The target is a DUF551 domain-containing protein from Peptoclostridium, or possibly one domain of it: MKTWEMIKAFSENPNLVFINKRLEEDEPSLRLKFMEGILVWTKDGKHPYDSEFTISKRVLNDEWIPEEE

The starting binder is a nanobody, numbered sequentially along its chain: QVQLVESGGGLVQPGGSLRLSCAASGFTGPIYYYAWFRQAPGKEREGVSWLSTDDDRTTYVDSVKDRFTISRHNANNTVYLQMNMLKPEDTAIYYCAATTRPFFSRDEDDYDYWGQGTQVTVSS

Predicted starting complex, target first:
């Protein structure tokens, strides 16, 4: 789904976890999820320093895959 | 003020070597990845090599693999590109780039900080 659809999906269920399609090959453990009320990038269940998700021109055109539980 | 400054470009004969340097200064947060990109005359800018600051893992495009080596000195925030066995097709402006985004990407649009470039010319 597109970035705007991902944001809409988070508004309906903030417990979702997403994979970024173009980054998946090089970053297979990278996820986008809410932690402590903030949308963050995580790798292996941990979030790096300054990991808060930000909107960029590149990210607006990304595709996202919801992770199954 | 964030700055990346490249140096070490020049004219070299085919088969020769050059070492490029990139001095990084003015960052207030962590740099997650350094990269070298290049732009040959009349072509689009392309990635060359990438360095993770977390574990010093390196990545290269196939055309430079085993000829180029990216490295850094932790103490002085300087990144290097050692270029060996240079070919005429390596002629380009070489750019140092950095990202504070916490993921690896080969895409130049994920790199927010850029140097001005240094010319490398490989000619007889």
């Amino acid at each position: 789904m597109k970035t705007w659809e991902m944001i809409k999906a988070f508004s309906e269920n903030p417990n979702l976890v997403f994979i970024n399609k173009r980054l998946e090959e090089d970053e297979p453990s990278l996820r986008l999820k809410f932690m402590e009320g903030i949308l963050v990038w995580t790798k292996d269940g941990k979030h790096p320093y300054d990991s808060e998700f930000t909107i960029s021109k590149r990210v607006l055109n990304d595709e996202w895959i919801p992770e199954e539980e | 003020q964030v700055q990346l400054v490249e140096s070490g470009g020049g004219l070299v004969q085919p088969g020769g070597s050059l070492r490029l340097s990139c001095a990084a200064s003015g960052f207030t947060g962590p740099i997650y990845y350094y990269a070298w990109f290049r732009q040959a005359p009349g072509k689009e800018r392309e990635g060359v090599s990438w360095l993770s600051t977390d574990d010093d893992r390196t990545t290269y495009v196939d055309s430079v693999k085993d000829r180029f080596t990216i490295s850094r000195h932790n103490a002085n925030n300087t990144v290097y590109l050692q270029m060996n066995m240079l070919k005429p097709e390596d002629t380009a402006i070489y750019y140092c780039a950095a990202t504070t985004r916490p993921f690896f990407s080969r895409d130049e649009d994920d790199y927010d900080y850029w140097g001005q470039g240094t010319q490398v010319t490989v000619s007889s």

The site combines a hydrophobic patch (target L23, L30 and W41), charged side chains (R22, D26, E27, K43, K57 and R58) and a loop running through Y49, D50, S51, T54 and S56. The binder's CDR3 lays P102 and F103 on the patch and forms salt bridges from R106, D107 and D110 to target D26, R58 and R22, respectively. Its CDR1 reaches target Y49 and E27. All structures and binding outcomes here come from computation, not measurement.

The first variant changes F to L at position 104 and D to N at position 107, and is predicted to bind far less strongly than the start. Binder F104 lay against target D26 and E27, while D107 paired with target R58. Neutral asparagine cannot keep that salt bridge, but the variant has no reliable pose, and neither substitution can be singled out.

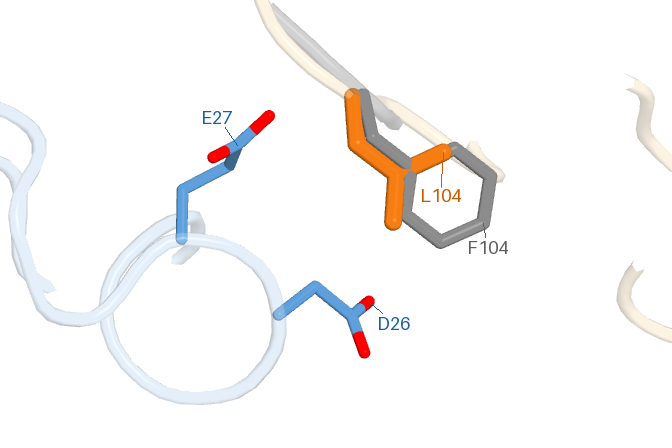
F to L at position 104, overlaid on the earlier pose near target D26 and E27, with the old side chain gray, the new one orange and target residues blue. Throughout, dashed lines are the polar contacts of just the one model drawn; a bond that most other predictions lack is treated as absent in the text.

Carrying T to R at position 100 and F to Y at position 103, the nanobody is predicted to be a stronger binder. Y103 covers target L23, E27, L30 and W41 just as phenylalanine did, and R100 grazes target D50, where threonine had no steady contact. Binder R101 gains hydrogen bonds to target T54 and packs against S56, although binder F104 stops packing against E27. The credit belongs to the pair, and this becomes the best design so far.

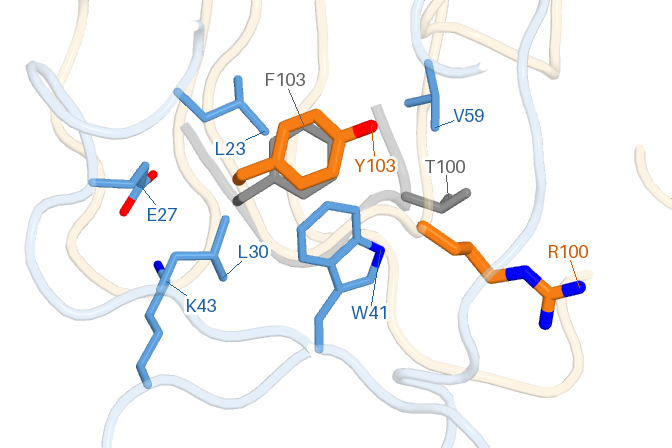
T to R at position 100 and F to Y at position 103, with target L23, E27, L30 and W41.

With P to D at position 30, predicted binding is much worse. This CDR1 proline rested against target D50, and no dependable pose emerges without it. Aspartate may be repelled by the like charge, and it also gives up proline's rigidity.

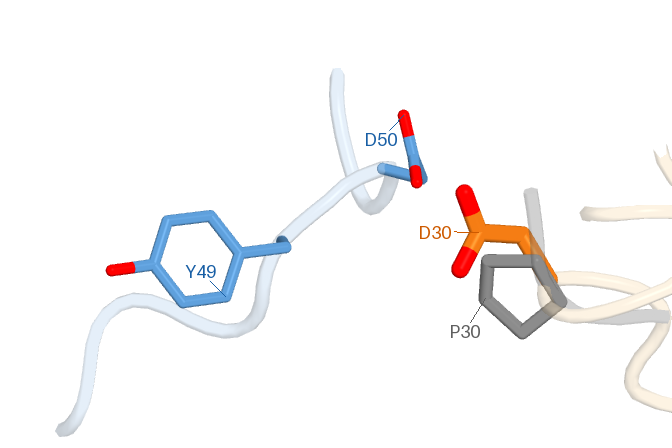
P to D at position 30, overlaid on the earlier pose near target Y49 and D50.

Set F to R at position 104 and D to Y at position 107 against the best design so far, and the modeled advantage lies heavily with the existing design. Binder F104 made a backbone hydrogen bond to target E27, and D107 a salt bridge to target R58. The variant cannot be placed with confidence, but it is another unfavorable pair that removes the charge at 107.

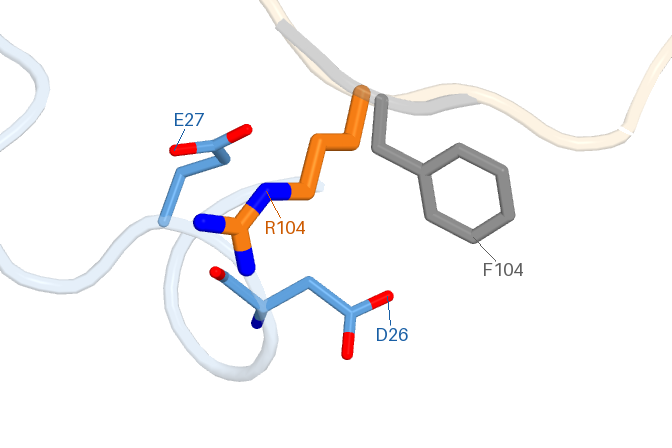
F to R at position 104, overlaid on the earlier pose near target D26 and E27.

Predicted affinity drops sharply after R to E at position 101 and Y to F at position 103. The pose becomes uncertain. Phenylalanine occupied the same patch in the starting design, so suspicion falls on the charge reversal at 101, which removes the arginine bonded to target T54.

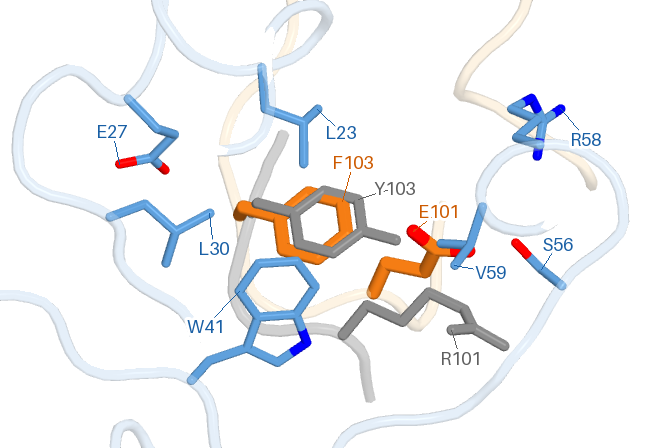
R to E at position 101 and Y to F at position 103, with target L23, E27, L30, W41 and S56.

A variant with R to H at position 101 is predicted to bind less strongly than the best design so far. Histidine only brushes target T54, and binder D107, D109 and D110 lose contacts along target S56 to R58. A new hydrogen bond from binder Y33 to target K43 apparently does not compensate.

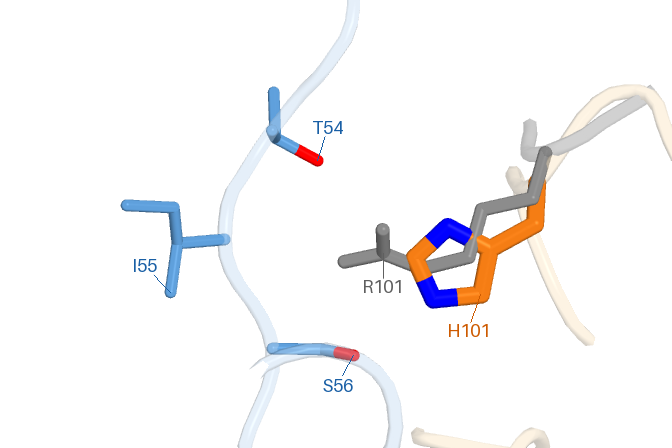
R to H at position 101, with target T54, I55 and S56.

With R to S at position 101, the nanobody is probably a much weaker binder. Serine makes no lasting contact, and the same neighboring contacts disappear. It can form hydrogen bonds but seems too short to reach target T54.

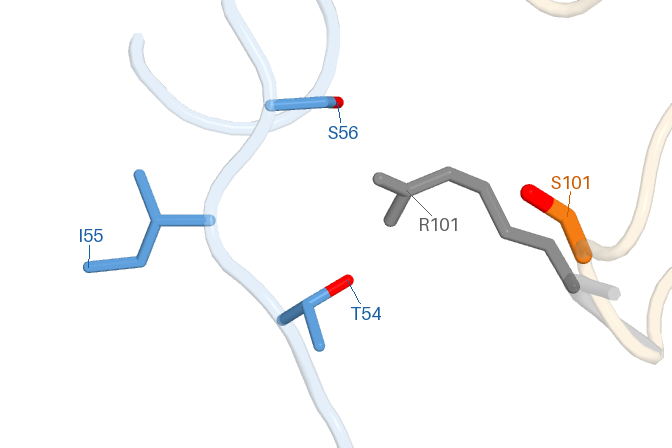
R to S at position 101, with target T54, I55 and S56.

For R to T at position 101, the prediction is worse binding. Threonine also fails to engage the target, and binder D110 loses its hydrogen bond to target S56. Binder D107 and D109 keep their contacts, which may be why the penalty is smaller than with serine.

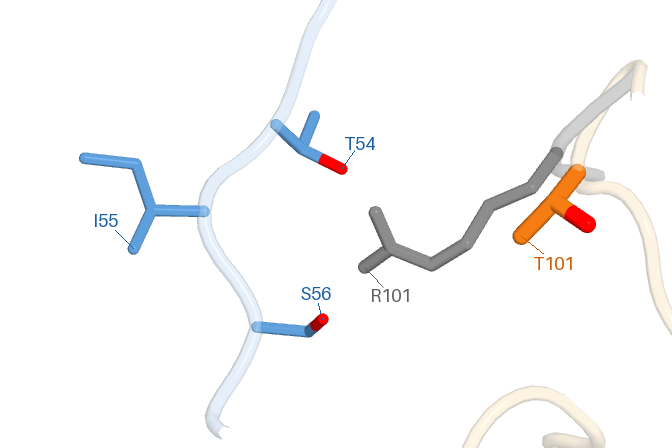
R to T at position 101, with target T54, I55 and S56.

Comparing R to M at position 106 plus D to W at position 110 with the best design so far, the computation strongly favors the existing design. The original binder residues formed salt bridges to target D26 and R22, respectively, and their hydrophobic replacements can form neither. No credible pose remains to show which loss matters more.

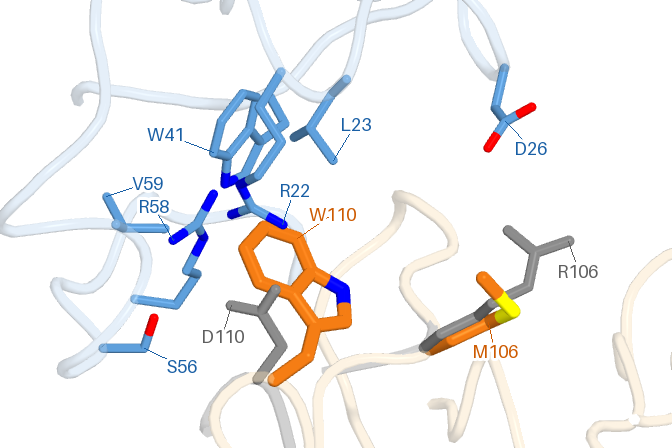
R to M at position 106 and D to W at position 110, overlaid on the earlier pose near target R22, D26, S56 and R58.

Expected affinity falls steeply following F to H at position 104 and S to W at position 105. Binder F104 bonded to target E27 through its backbone, and the small S105 just reached target R22. Tryptophan may crowd this spot, though without a trustworthy pose that is a guess.

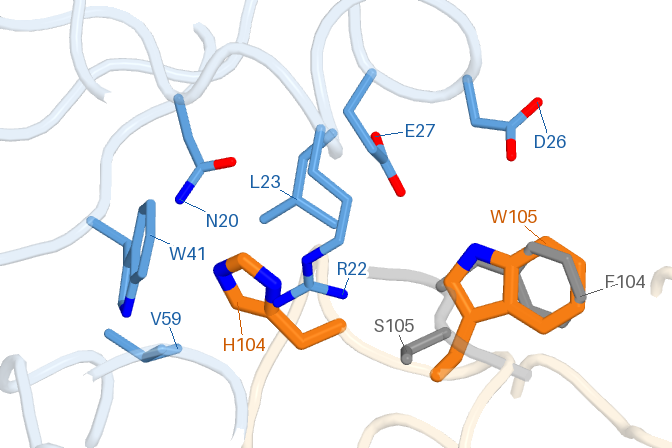
F to H at position 104 and S to W at position 105, overlaid on the earlier pose near target R22, D26 and E27.

The variant with only F to L at position 104 is predicted to bind far more strongly, and it becomes the best design so far. Leucine keeps the backbone hydrogen bond to target E27 and adds packing against D26. Binder Y32 now lies against target D50 and S51, and binder D54 bonds to target Y49, while binder D109 leaves target R58. The smaller, branched side chain may let the nanobody sit more snugly. This also points to N107 as the first variant's problem, although positions 100 and 103 were different then.

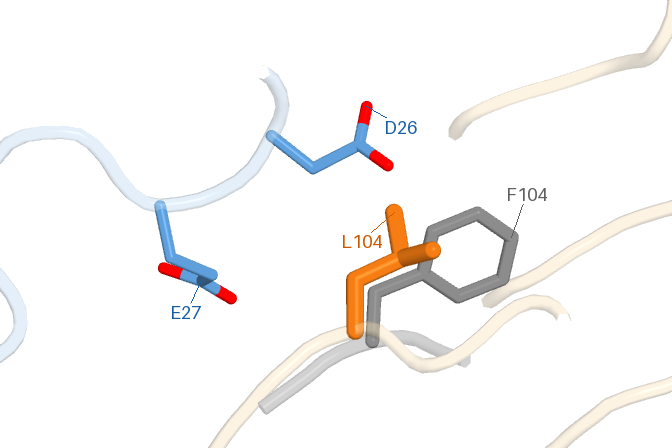
F to L at position 104, with target D26 and E27.

Carrying D to S at position 109, the design is expected to be a far weaker binder. Aspartate rested against target K57, whereas serine makes no steady contact. Binder Y32, R101 and S105 also lose contacts, suggesting that this aspartate helps position the wider interface.

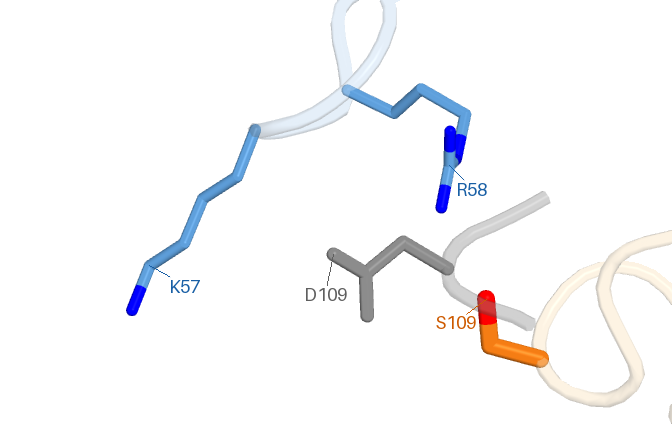
D to S at position 109, with target K57 and R58.

With R to P at position 101, modeled binding is worse. Proline skims target W41 and S51 but has no donor to replace arginine's hydrogen bonds to T54.

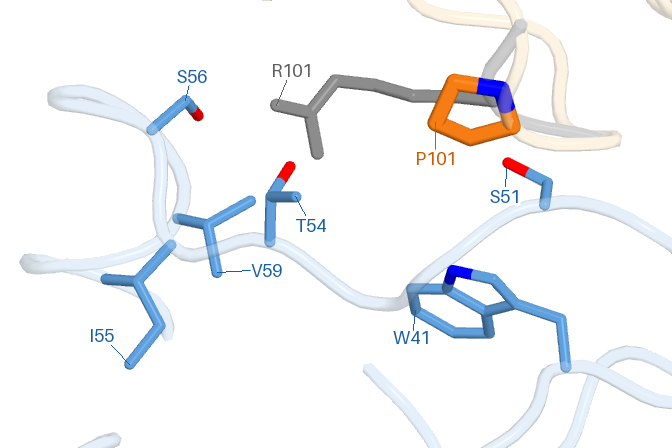
R to P at position 101, with target W41, S51, T54 and S56.

Between R to E at position 101 and the best design so far, the predicted advantage goes to the existing design by a wide margin. Glutamate hardly meets target W41 and T54, and binder Y32 and D109 lose packing. Every replacement tried at 101 loses the hydrogen bonds to T54, so arginine's reach and donor groups appear to matter.

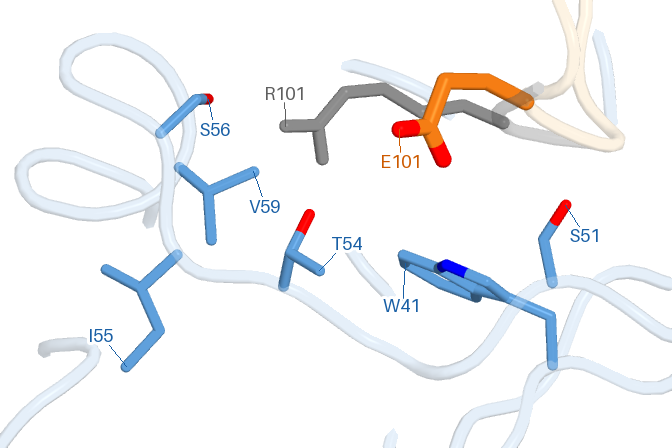
R to E at position 101, with target W41, S51, T54 and S56.

Computed affinity decreases with L to M at position 104. Methionine keeps both the packing against target D26 and the backbone bond to E27, so the contacts do not explain the difference.

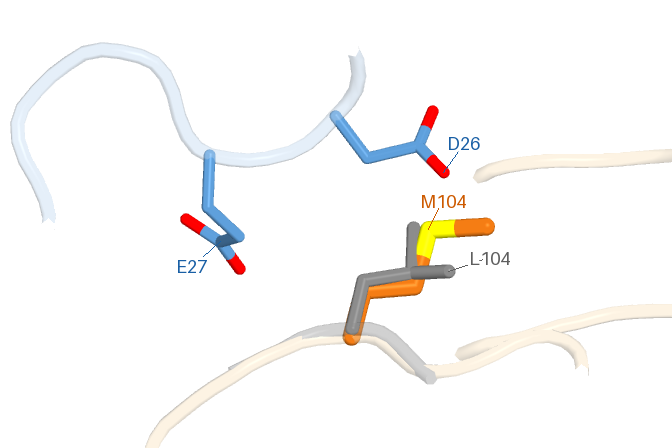
L to M at position 104, with target D26 and E27.

The variant with P to K at position 30 and R to T at position 100 is predicted to bind far less strongly. In the best design so far, binder P30 packs against target D50, and R100 hydrogen-bonds to D50 and S51. Both replacements make only glancing contact, even though lysine's charge complements D50. Their separate effects are unknown.

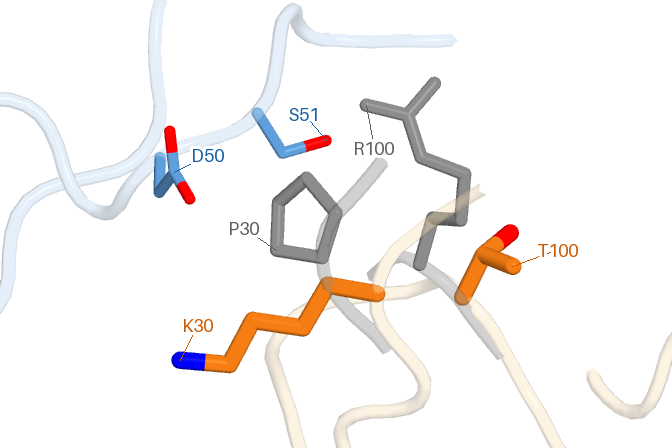
P to K at position 30 and R to T at position 100, with target D50 and S51.

With P to K at position 102 and D to E at position 109, the nanobody is probably a much weaker binder. Lysine bonds to target Y49 but gives up proline's packing on W41 and its backbone bond to K43. Glutamate shifts from target K57 to R58, and binder P30 and Y32 lose contacts. The new hydrogen bonds seem a poor trade for the original fit.

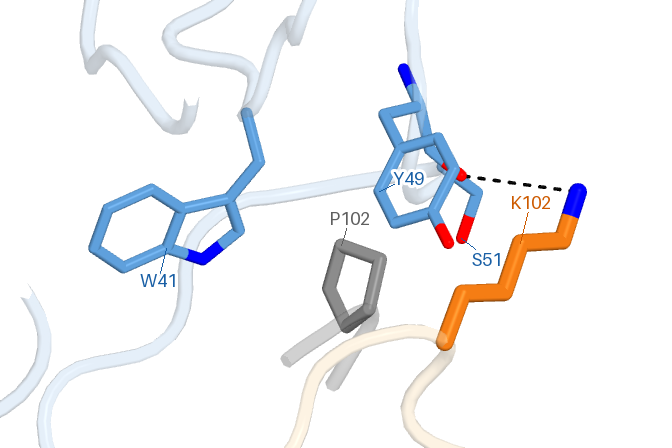
P to K at position 102, with target W41, Y49 and S51.

For R to S at position 101 with Y to G at position 103, predicted binding is far worse. Serine was already costly in an earlier design, and glycine removes the ring covering the target's hydrophobic patch. No convincing pose is found.

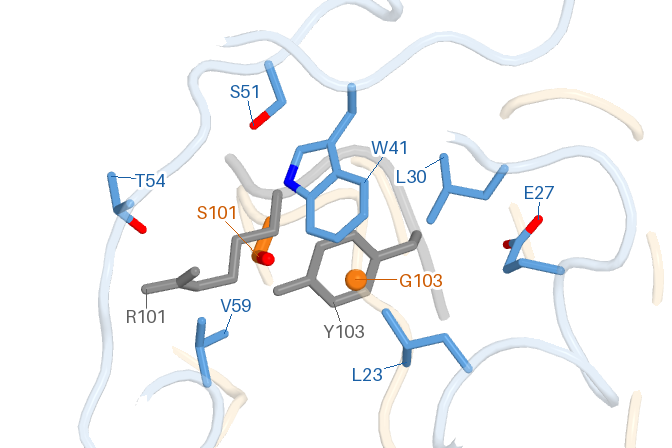
R to S at position 101 and Y to G at position 103, with target L23, E27, L30, W41 and T54.

The best design overall carries T to R at position 100, F to Y at position 103 and F to L at position 104. It has a confidently modeled interface and is predicted to bind far better than the start: QVQLVESGGGLVQPGGSLRLSCAASGFTGPIYYYAWFRQAPGKEREGVSWLSTDDDRTTYVDSVKDRFTISRHNANNTVYLQMNMLKPEDTAIYYCAATRRPYLSRDEDDYDYWGQGTQVTVSS

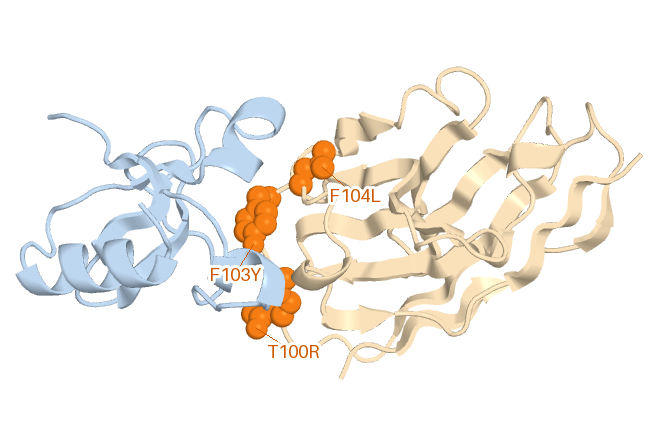
The final complex, with the target pale blue, the binder pale orange and the changed side chains as orange spheres.

Against this target, the predictions favor an aromatic ring at binder position 103, over target L23, L30 and W41, with proline beside it at 102. At 104 they prefer leucine to phenylalanine or methionine. They favor arginine at 101 for hydrogen bonding to target T54, and keeping binder P30, Y32 and R100 along the target's Y49 to S51 loop. Around this core they favor complementary charges: binder R106 facing target D26, and aspartates at 107, 109 and 110 facing target R58, K57 and R22. The evidence for 100, 102, 103, 106, 107 and 110 comes from paired substitutions and is less certain. The changes to avoid are shortening or reversing the charge of the side chain at 101, putting an acid at 30 beside target D50, and replacing the charged CDR3 residues with neutral ones.